# Editing a nanobody against a DUF7793 domain-containing protein

The target is a DUF7793 domain-containing protein from Saprospira.

Target sequence: MEKQNYIKTPIAKAWPIAPGIIRVVYDEVITNPDDVHAHIDQLRQTFGEGLWLLSDLRQMKKTNQEVRSALSSGKIVAVGAAVIMGNGLSKIIGNLFLKFSKPKITTRIFTDEEKAIEWLKEQVVK

Starting nanobody, numbered sequentially along the chain: EVQLVESGGGLVQAGGFLRLSCELRGSTISDYGMAWFRQAPGKEREFVAGMLKNPLYAEFVKGRFTISRDNAKSTVYLQMSSLKPEDTAIYFCARGSRRIVSKIPEWYDYWGRGTQVTVSS

Backbone model:
């Protein structure tokens, strides 16, 4: 029976789902950039570097520019991310996220979790 | 075939020094994460240090060990200082999957046979 490392950070729950891929499920409200810096450090110390993220933003309702800027500093931990947005409003929120965040790492938006994982597995072996 | 060969282990008194080496044969370490793990009797294998571009250390290291790599020689090193009896373990070298350095042992494709480090009090 396999056990997975599972952590809670100030802004998310995170666990490995495949070699080199970490699922990150973000909290509903994330407004303190110090919490983001602690989160990034905790991911690095727990899982390592050169990771690909399955970033689940479906629960997120409130954030700000300081948090988005702090998240972009995560390139030490991650080389790329698949971002899962919810249905309905996800197109609008996804476009705003990309436009305002200008991510420093390879980033692609999905609404289908299995397709996101498939894409990540292709990226990790490159 | 890819093989990792560790050396440099031995018996040392507390406070002493050792330098571990790990040579990769049959491939390159360039662009791969390299790591040292250790396993004491009755315990799970645990991460000690890893390196892709920057070193990553387990918290118990507390500045006592330094990982380095020489890509031209396909070799990674672990300089160990201020050794404690708690550091007694078999030390294993591992190569990661591409550009990944992880504390998760299951994410490493190749492992050496290990080298014994014994620290007497």
């Amino acid at each position: 029976m396999e056990k997975q490392n599972y952590i809670k950070t100030p802004i998310a729950k995170a666990w490995p789902i495949a070699p080199g891929i970490i699922r990150v499920v973000y909290d509903e409200v994330i407004t303190n950039p110090d919490d983001v810096h602690a989160h990034i450090d905790q991911l690095r110390q727990t899982f390592g570097e050169g990771l690909w993220l399955l970033s689940d933003l479906r629960q997120m309702k409130k954030t700000n520019q300081e948090v988005r800027s702090a998240l972009s500093s995560g390139k030490i931990v991650a080389v790329g991310a698949a971002v899962i947005m919810g249905n309905g409003l996800s197109k609008i929120i996804g476009n705003l996220f990309l436009k305002f965040s200008k991510p420093k790492i390879t980033t692609r938006i999905f609404t289908d979790e299995e397709k996101a994982i498939e894409w990540l597995k292709e990226q990790v072996v490159k | 075939e890819v093989q990792l060969v560790e050396s440099g282990g031995g018996l040392v008194q507390a406070g002493g020094f050792l330098r571990l080496s790990c040579e990769l044969r049959g491939s390159t370490i360039s662009d791969y994460g390299m790591a040292w793990f250790r396993q004491a009797p009755g315990k799970e294998r645990e991460f000690v240090a890893g390196m892709l571009k920057n070193p990553l250390y387990a918290e118990f290291v507390k500045g006592r060990f330094t990982i380095s790599r020489d890509n031209a020689k396909s070799t990674v090193y672990l300089q160990m200082s201020s050794l404690k009896p708690e550091d007694t373990a078999i030390y294993f070298c591992a190569r990661g999957s591409r550009r990944i350095v992880s504390k998760i042992p299951e994410w490493y494709d190749y492992w050496g046979r290990g080298t014994q480090v014994t620290v007497s009090s």

All structures and binding effects described here are predicted by computation, not measured in a laboratory.

## p.Ala58Gly and p.Val101Met

The binder's Ala58, in CDR2, has no steady contact with the target, while Val101, in CDR3, shares a backbone-to-backbone hydrogen bond with target Glu49. What happens when they become glycine and methionine, respectively?

Result: The pair is expected to enhance affinity, and this variant becomes the working design. Met101 keeps the hydrogen bond and also rests against Glu49, Gly58 makes no steady contact, and binder Leu56 shifts from target Arg44 to Gln45. Methionine's longer, flexible side chain may supply the gain, but neither edit is tested alone.

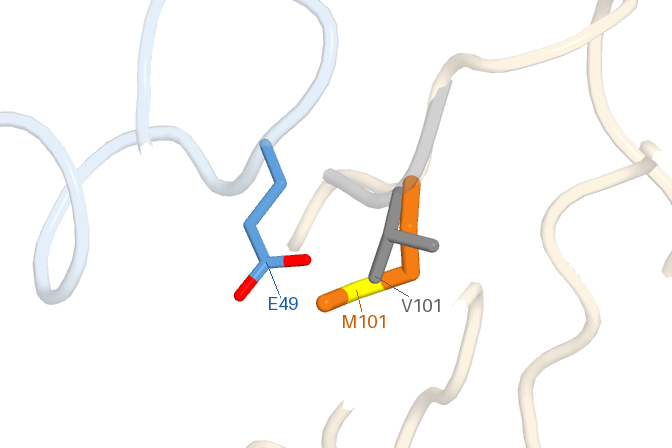
Close-up of p.Val101Met, with the old side chain in gray, the new one in orange and target Glu49 in blue. Here and below, any dashes link polar atoms that lie close in one sampled model; only those that persist from model to model count as bonds in the text.

## p.Tyr32Trp

Tyr32, in the binder's CDR1, only grazes Lys126 at the end of the target chain. How does the larger ring system of tryptophan fare?

Result: Predicted affinity is about the same, so the working design keeps tyrosine. Trp32 forms no lasting contact, which suggests that this position lies too far out for a bigger ring to be useful.

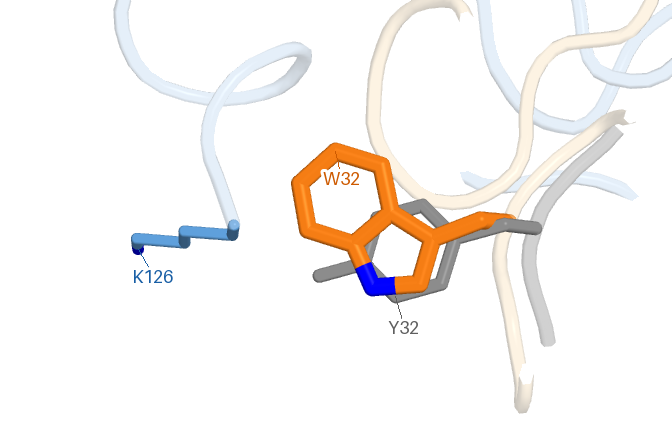
The p.Tyr32Trp edit, shown with target Lys126.

## p.Ser102Arg

In CDR3, the binder's Ser102 hydrogen-bonds to the backbone of target Phe47. What follows if long, positively charged arginine takes its place?

Result: This edit is expected to reduce affinity sharply and is dropped. The nanobody can no longer be placed reliably on the target, so no new contacts can be described. A likely reason is that arginine needs more room than is available so close to the target's backbone.

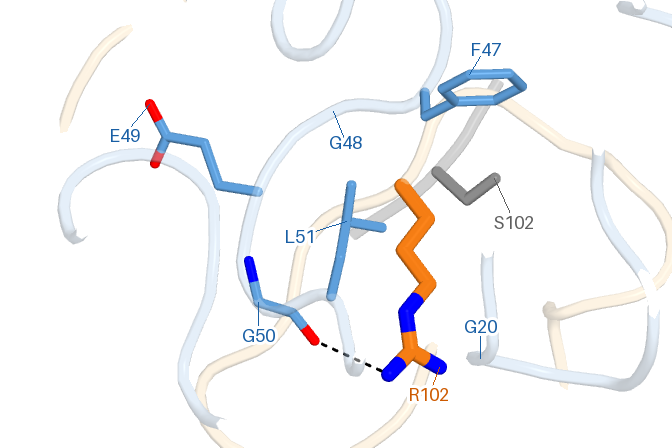
The p.Ser102Arg edit, with target Gly20 and the stretch from Phe47 to Leu51.

## p.Ile100Leu and p.Ser102Leu

This variant puts leucine at two CDR3 positions: Ile100, which lies against target Gly20, and Ser102, which bonds to the backbone of target Phe47. How does it compare with the working design?

Result: Affinity is expected to fall steeply, and neither edit is kept. No dependable binding arrangement emerges. Crowding at position 102 would fit the outcome with arginine, although a contribution from Leu100 cannot be excluded.

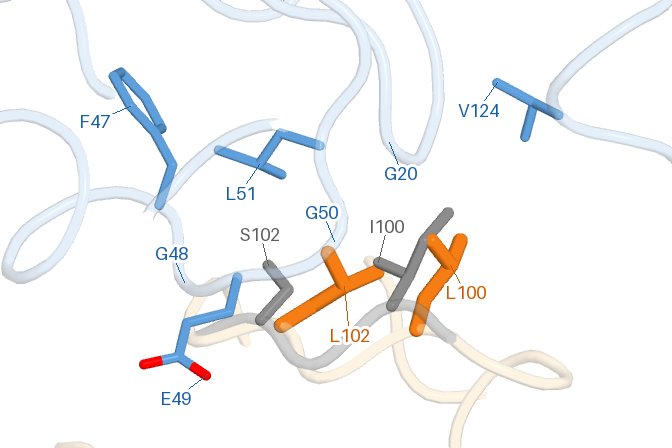
The p.Ile100Leu and p.Ser102Leu edits, with target Gly20, Phe47 to Leu51, and Val124.

## p.Tyr32Arg and p.Leu56Met

The binder's Tyr32 brushes target Lys126, and its Leu56, in CDR2, sits against Gln45 in a target helix. What do arginine at 32 and methionine at 56 do together?

Result: They are expected to leave affinity essentially unchanged, and the working design stands. Arg32 finds no steady partner, while Met56 meets target Arg44 and Gly48. Elsewhere, binder Arg98 gains contact with target Val124, and binder Ile104 loses contact with target Pro16. The gains and losses may simply offset each other.

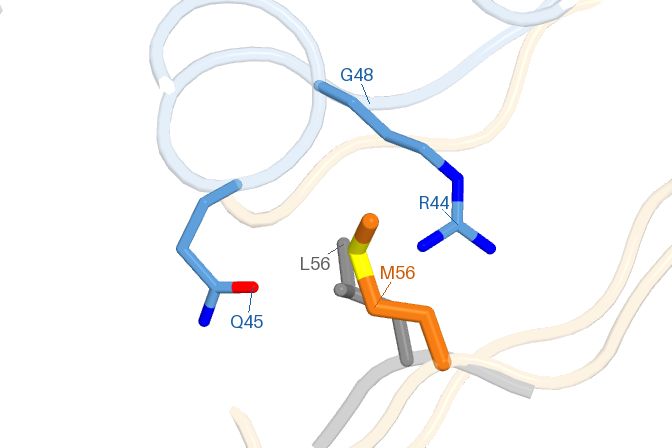
The p.Leu56Met edit, with target Arg44, Gln45 and Gly48.

## p.Gly96Ser

Gly96, near the start of the binder's CDR3, makes no steady contact with the target. What is the effect of giving it serine's small polar side chain?

Result: The edit is expected to enhance affinity greatly, and it joins the working design. Ser96 has no steady target contact either, and the new interactions appear in CDR2. The backbones of binder Lys53 and Asn54 now hydrogen-bond to target Glu49, and Asn54 also nestles against it. Serine allows fewer backbone conformations than glycine, so it may act indirectly, settling the loops into a shape that brings CDR2 onto Glu49.

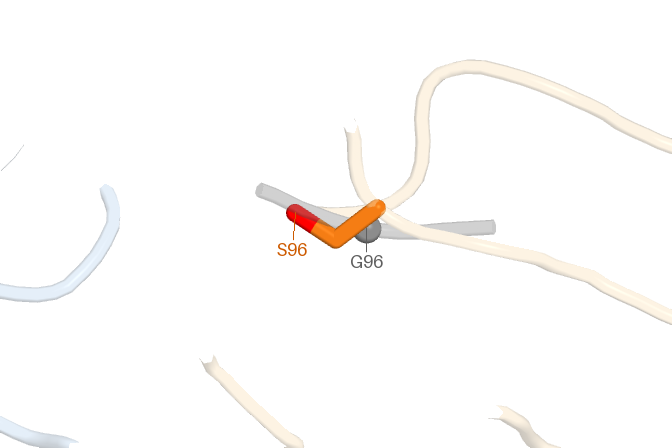
The p.Gly96Ser edit, with no target residue near enough to be drawn.

## p.Leu52Tyr

In the working design, Leu52 of CDR2 leans on target Glu49. What does an aromatic tyrosine do here?

Result: A large reduction in affinity is expected, so leucine stays. Tyr52 has no steady contact with the target, and a new contact between binder Ile100 and target Gly50 does not compensate. The rigid ring probably cannot occupy the space that leucine fills beside Glu49.

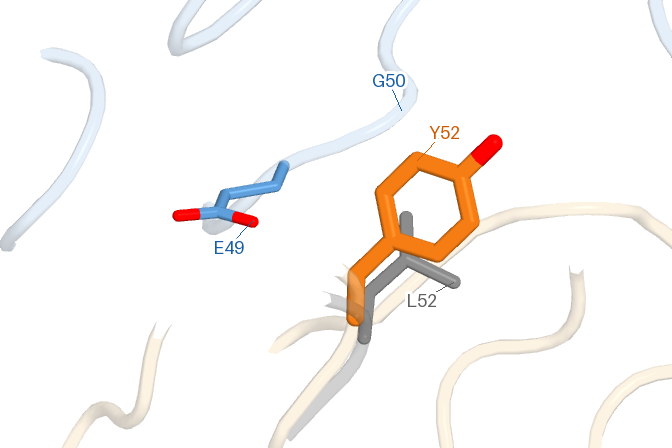
The p.Leu52Tyr edit, with target Glu49 and Gly50.

## p.Lys103Arg

Lys103, in the binder's CDR3, donates a hydrogen bond to the backbone of target Gln45. Arginine carries the same charge on a broader tip. How does the exchange turn out?

Result: Little change in affinity is expected, and the edit is not carried forward. Arg103 keeps the bond and adds contact with target Thr46. Either long, basic side chain seems able to reach the target's backbone, and the extra contact brings no evident benefit.

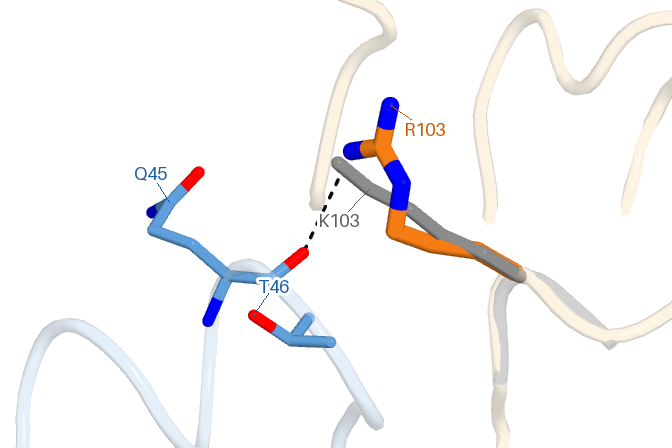
The p.Lys103Arg edit, with target Gln45 and Thr46.

## p.Ile100Phe

The binder's Ile100 touches Gly20 in a target loop. What happens when phenylalanine offers a larger hydrophobic surface at this CDR3 position?

Result: Affinity is expected to hold roughly steady, and isoleucine remains. Phe100 spreads across target Pro19, Gly20, Gly50, Leu51 and Val124. Binder Arg98 also meets target Val125 and binder Arg99 bonds to the backbone of target Lys126, while binder Met101 stops resting against target Glu49. That loss may cancel the gains, so a wider footprint need not improve a design.

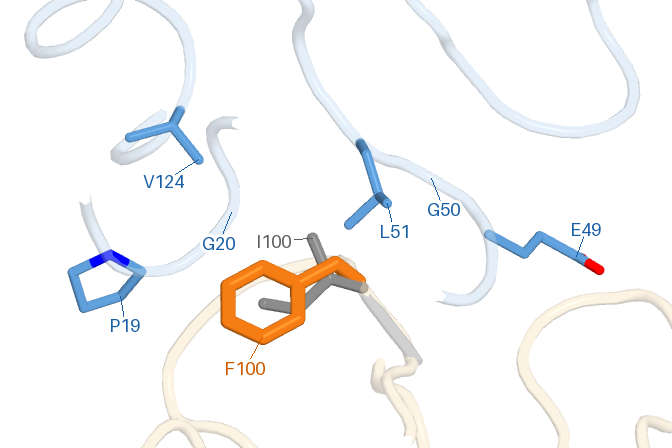
The p.Ile100Phe edit, with target Pro19, Gly20, Glu49, Gly50, Leu51 and Val124.

## p.Leu56Val

Leu56 of the binder's CDR2 lies against target Gln45. Valine is also hydrophobic, but it is shorter and branches nearer the backbone. How does it perform?

Result: Valine is expected to reduce affinity substantially and is set aside. It only skims target Arg44, Gln45 and Glu49. Glu49 also loses its bond from the backbone of binder Lys53 and its packing with binder Met101. Since methionine is tolerated in an earlier paired edit, position 56 probably needs enough length to reach the target helix and support the neighboring contacts.

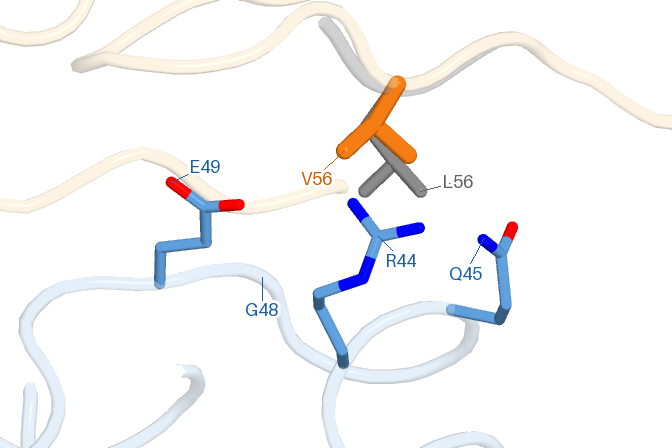
The p.Leu56Val edit, with target Arg44, Gln45, Gly48 and Glu49.

## p.Met101Phe

The binder's Met101 rests against target Glu49, and their backbones share a hydrogen bond. What comes of replacing it with phenylalanine?

Result: Predicted affinity drops markedly, so the working design retains methionine. Phe101 preserves the backbone bond and contacts target Gly48 and Glu49. However, binder Lys53 and Asn54 lose their backbone bonds to Glu49, and Asn54 no longer lies against it. The stiff ring may fit locally while displacing CDR2 from their shared partner.

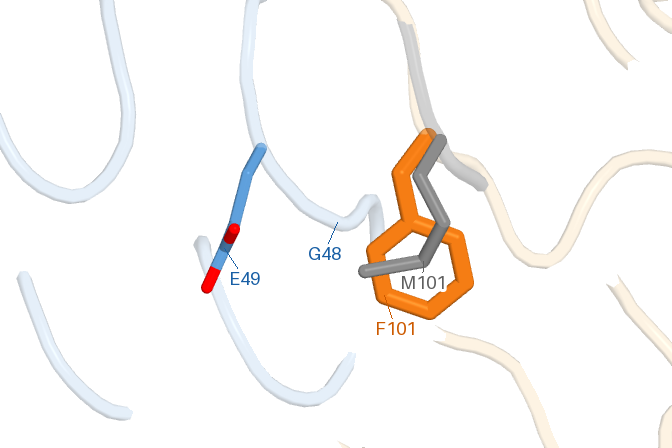
The p.Met101Phe edit, with target Gly48 and Glu49.

## p.Arg98Ile

In the working design, Arg98 of CDR3 contacts target Pro19. What happens when this charged residue becomes a compact, nonpolar isoleucine?

Result: Isoleucine is expected to enhance affinity and enters the working design. It keeps contact with Pro19 and also presses against target Val124 and Val125, although binder Ile100 loses touch with target Gly20. The proline and valines offer a hydrophobic surface that likely suits isoleucine better than a long, charged side chain.

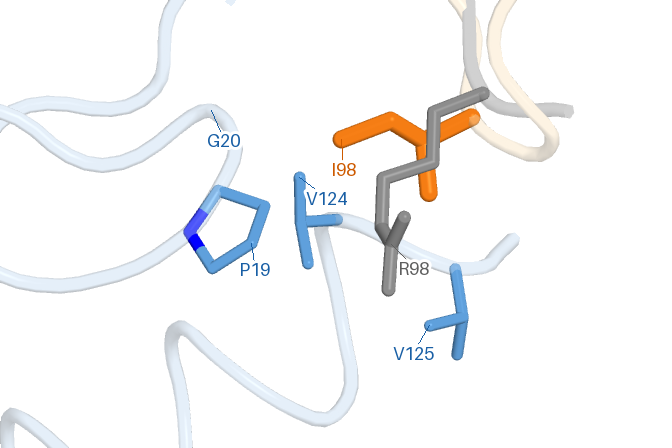
The p.Arg98Ile edit, with target Pro19, Gly20, Val124 and Val125.

## p.Leu52Pro

The binder's Leu52 sits against target Glu49, just ahead of the CDR2 residues that hydrogen-bond to it. How does proline fare at this position?

Result: The edit is expected to reduce affinity severely and is discarded. Pro52 still touches Glu49, and binder Ile104 gains contact with target Phe47. Yet Glu49 loses its bonds from the backbones of binder Lys53 and Asn54 and from the Asn54 side chain. Proline's ring restricts the backbone and probably bends CDR2 out of the shape those bonds require.

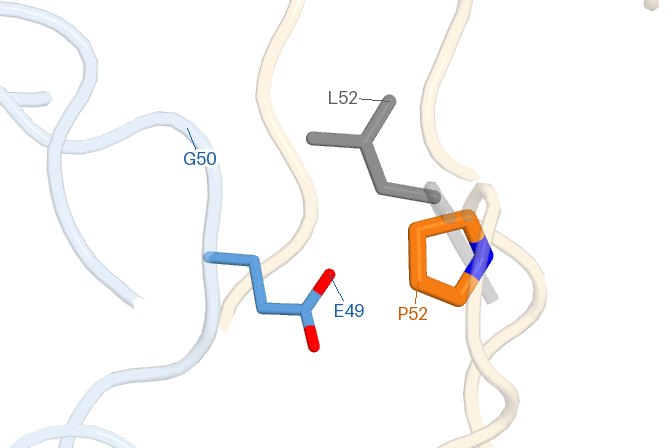
The p.Leu52Pro edit, with target Glu49 and Gly50.

## p.Ser102Ala

The hydroxyl of binder Ser102 bonds to the backbone of target Phe47. What is the effect of removing it by changing serine to alanine?

Result: No appreciable shift in affinity is expected, and serine stays. Ala102 lightly touches target Phe47 and Gly48. The backbone of binder Lys103 now bonds to that of Phe47, binder Leu56 gains contact with target Arg44, and binder Trp107 loses contact with target Leu51. Taken with the arginine and leucine variants, this suggests that small size matters more here than the hydroxyl, whose bond a neighbor may replace.

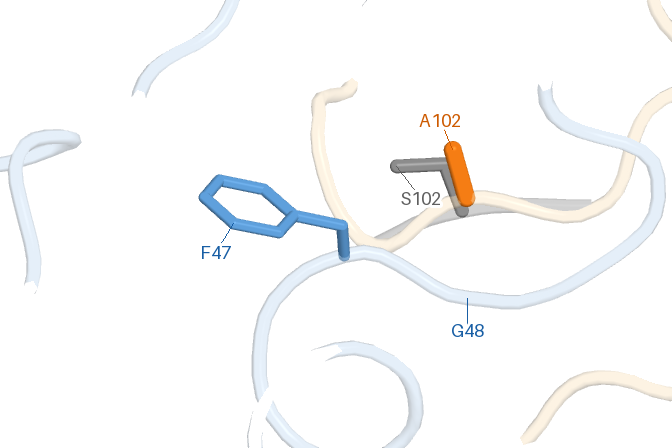
The p.Ser102Ala edit, with target Phe47 and Gly48.

## p.Lys103Tyr and p.Trp107Val

In the binder's CDR3, Lys103 bonds to the backbone of target Gln45, and Trp107 lies across target Pro16, Ala18, Pro19, Gly20, Ile22 and Leu51. What happens with tyrosine at 103 and valine at 107?

Result: Together they are expected to reduce affinity drastically, and neither is adopted. The nanobody's position on the target becomes too uncertain to assign contacts. Valine is plausibly too small to cover tryptophan's hydrophobic patch, but tyrosine also removes lysine's charge and may disrupt its bond, so the two effects cannot be separated.

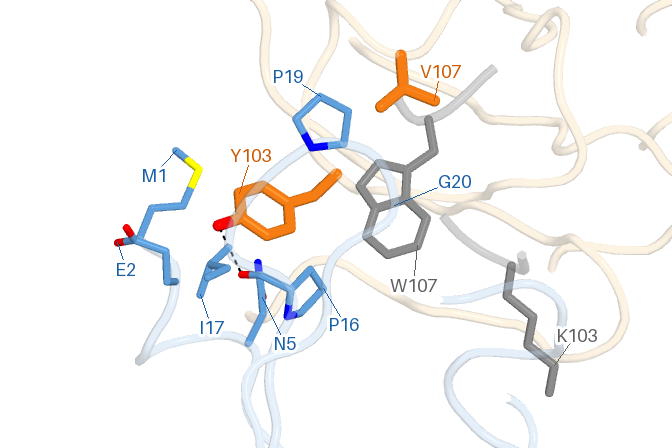
The p.Trp107Val and p.Lys103Tyr edits, with target residues including Asn5, Pro16, Ile17, Pro19 and Gly20.

## The final design and what the target favors

The best design carries p.Ala58Gly, p.Gly96Ser, p.Arg98Ile and p.Val101Met. Together these edits are expected to enhance affinity greatly over the starting nanobody, and the interface is predicted with confidence.

Final sequence: EVQLVESGGGLVQAGGFLRLSCELRGSTISDYGMAWFRQAPGKEREFVAGMLKNPLYGEFVKGRFTISRDNAKSTVYLQMSSLKPEDTAIYFCARSSIRIMSKIPEWYDYWGRGTQVTVSS

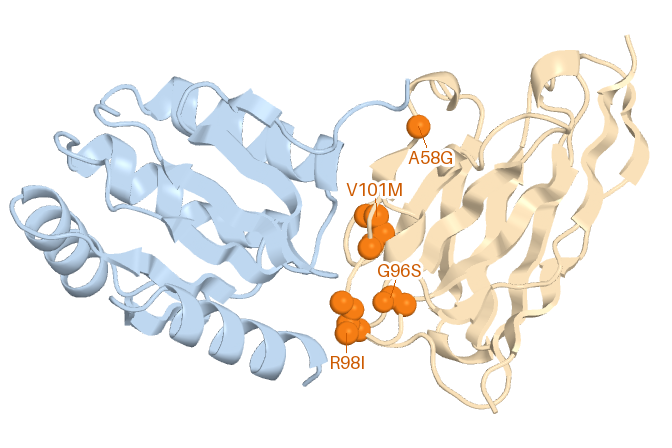
The whole final complex, with the target in pale blue, the binder in pale orange and the side chains that differ from the start as orange spheres.

The predictions favor a binder that surrounds target Glu49 with both CDR2 and CDR3. Binder Lys53, Asn54 and Met101 hydrogen-bond to it, while Leu52, Asn54 and Met101 lie against it. Leucine at 52 and flexible methionine at 101 suit this arrangement, and serine at 96 appears to support it from a distance.

Along the neighboring target helix, binder Pro55, Ser102 and Lys103 bond to Arg44, Phe47 and Gln45, respectively. Here the predictions favor a binder side chain with leucine's reach at 56, a small one at 102, and lysine or arginine at 103. The target's nonpolar surfaces appear to want nonpolar partners: binder Ile98 for Pro19, Val124 and Val125, binder Ile104 for Pro16, and the broad ring of binder Trp107 for the patch around Pro19 and Ile22.

The edits tried at binder positions 32 and 100 bring no predicted gain. The predictions argue against tyrosine or proline at 52, valine at 56, phenylalanine at 101, bulk at 102 and, probably, a small residue at 107. They favor preserving the hydrogen bonds to target Glu49 over adding contacts elsewhere at their expense.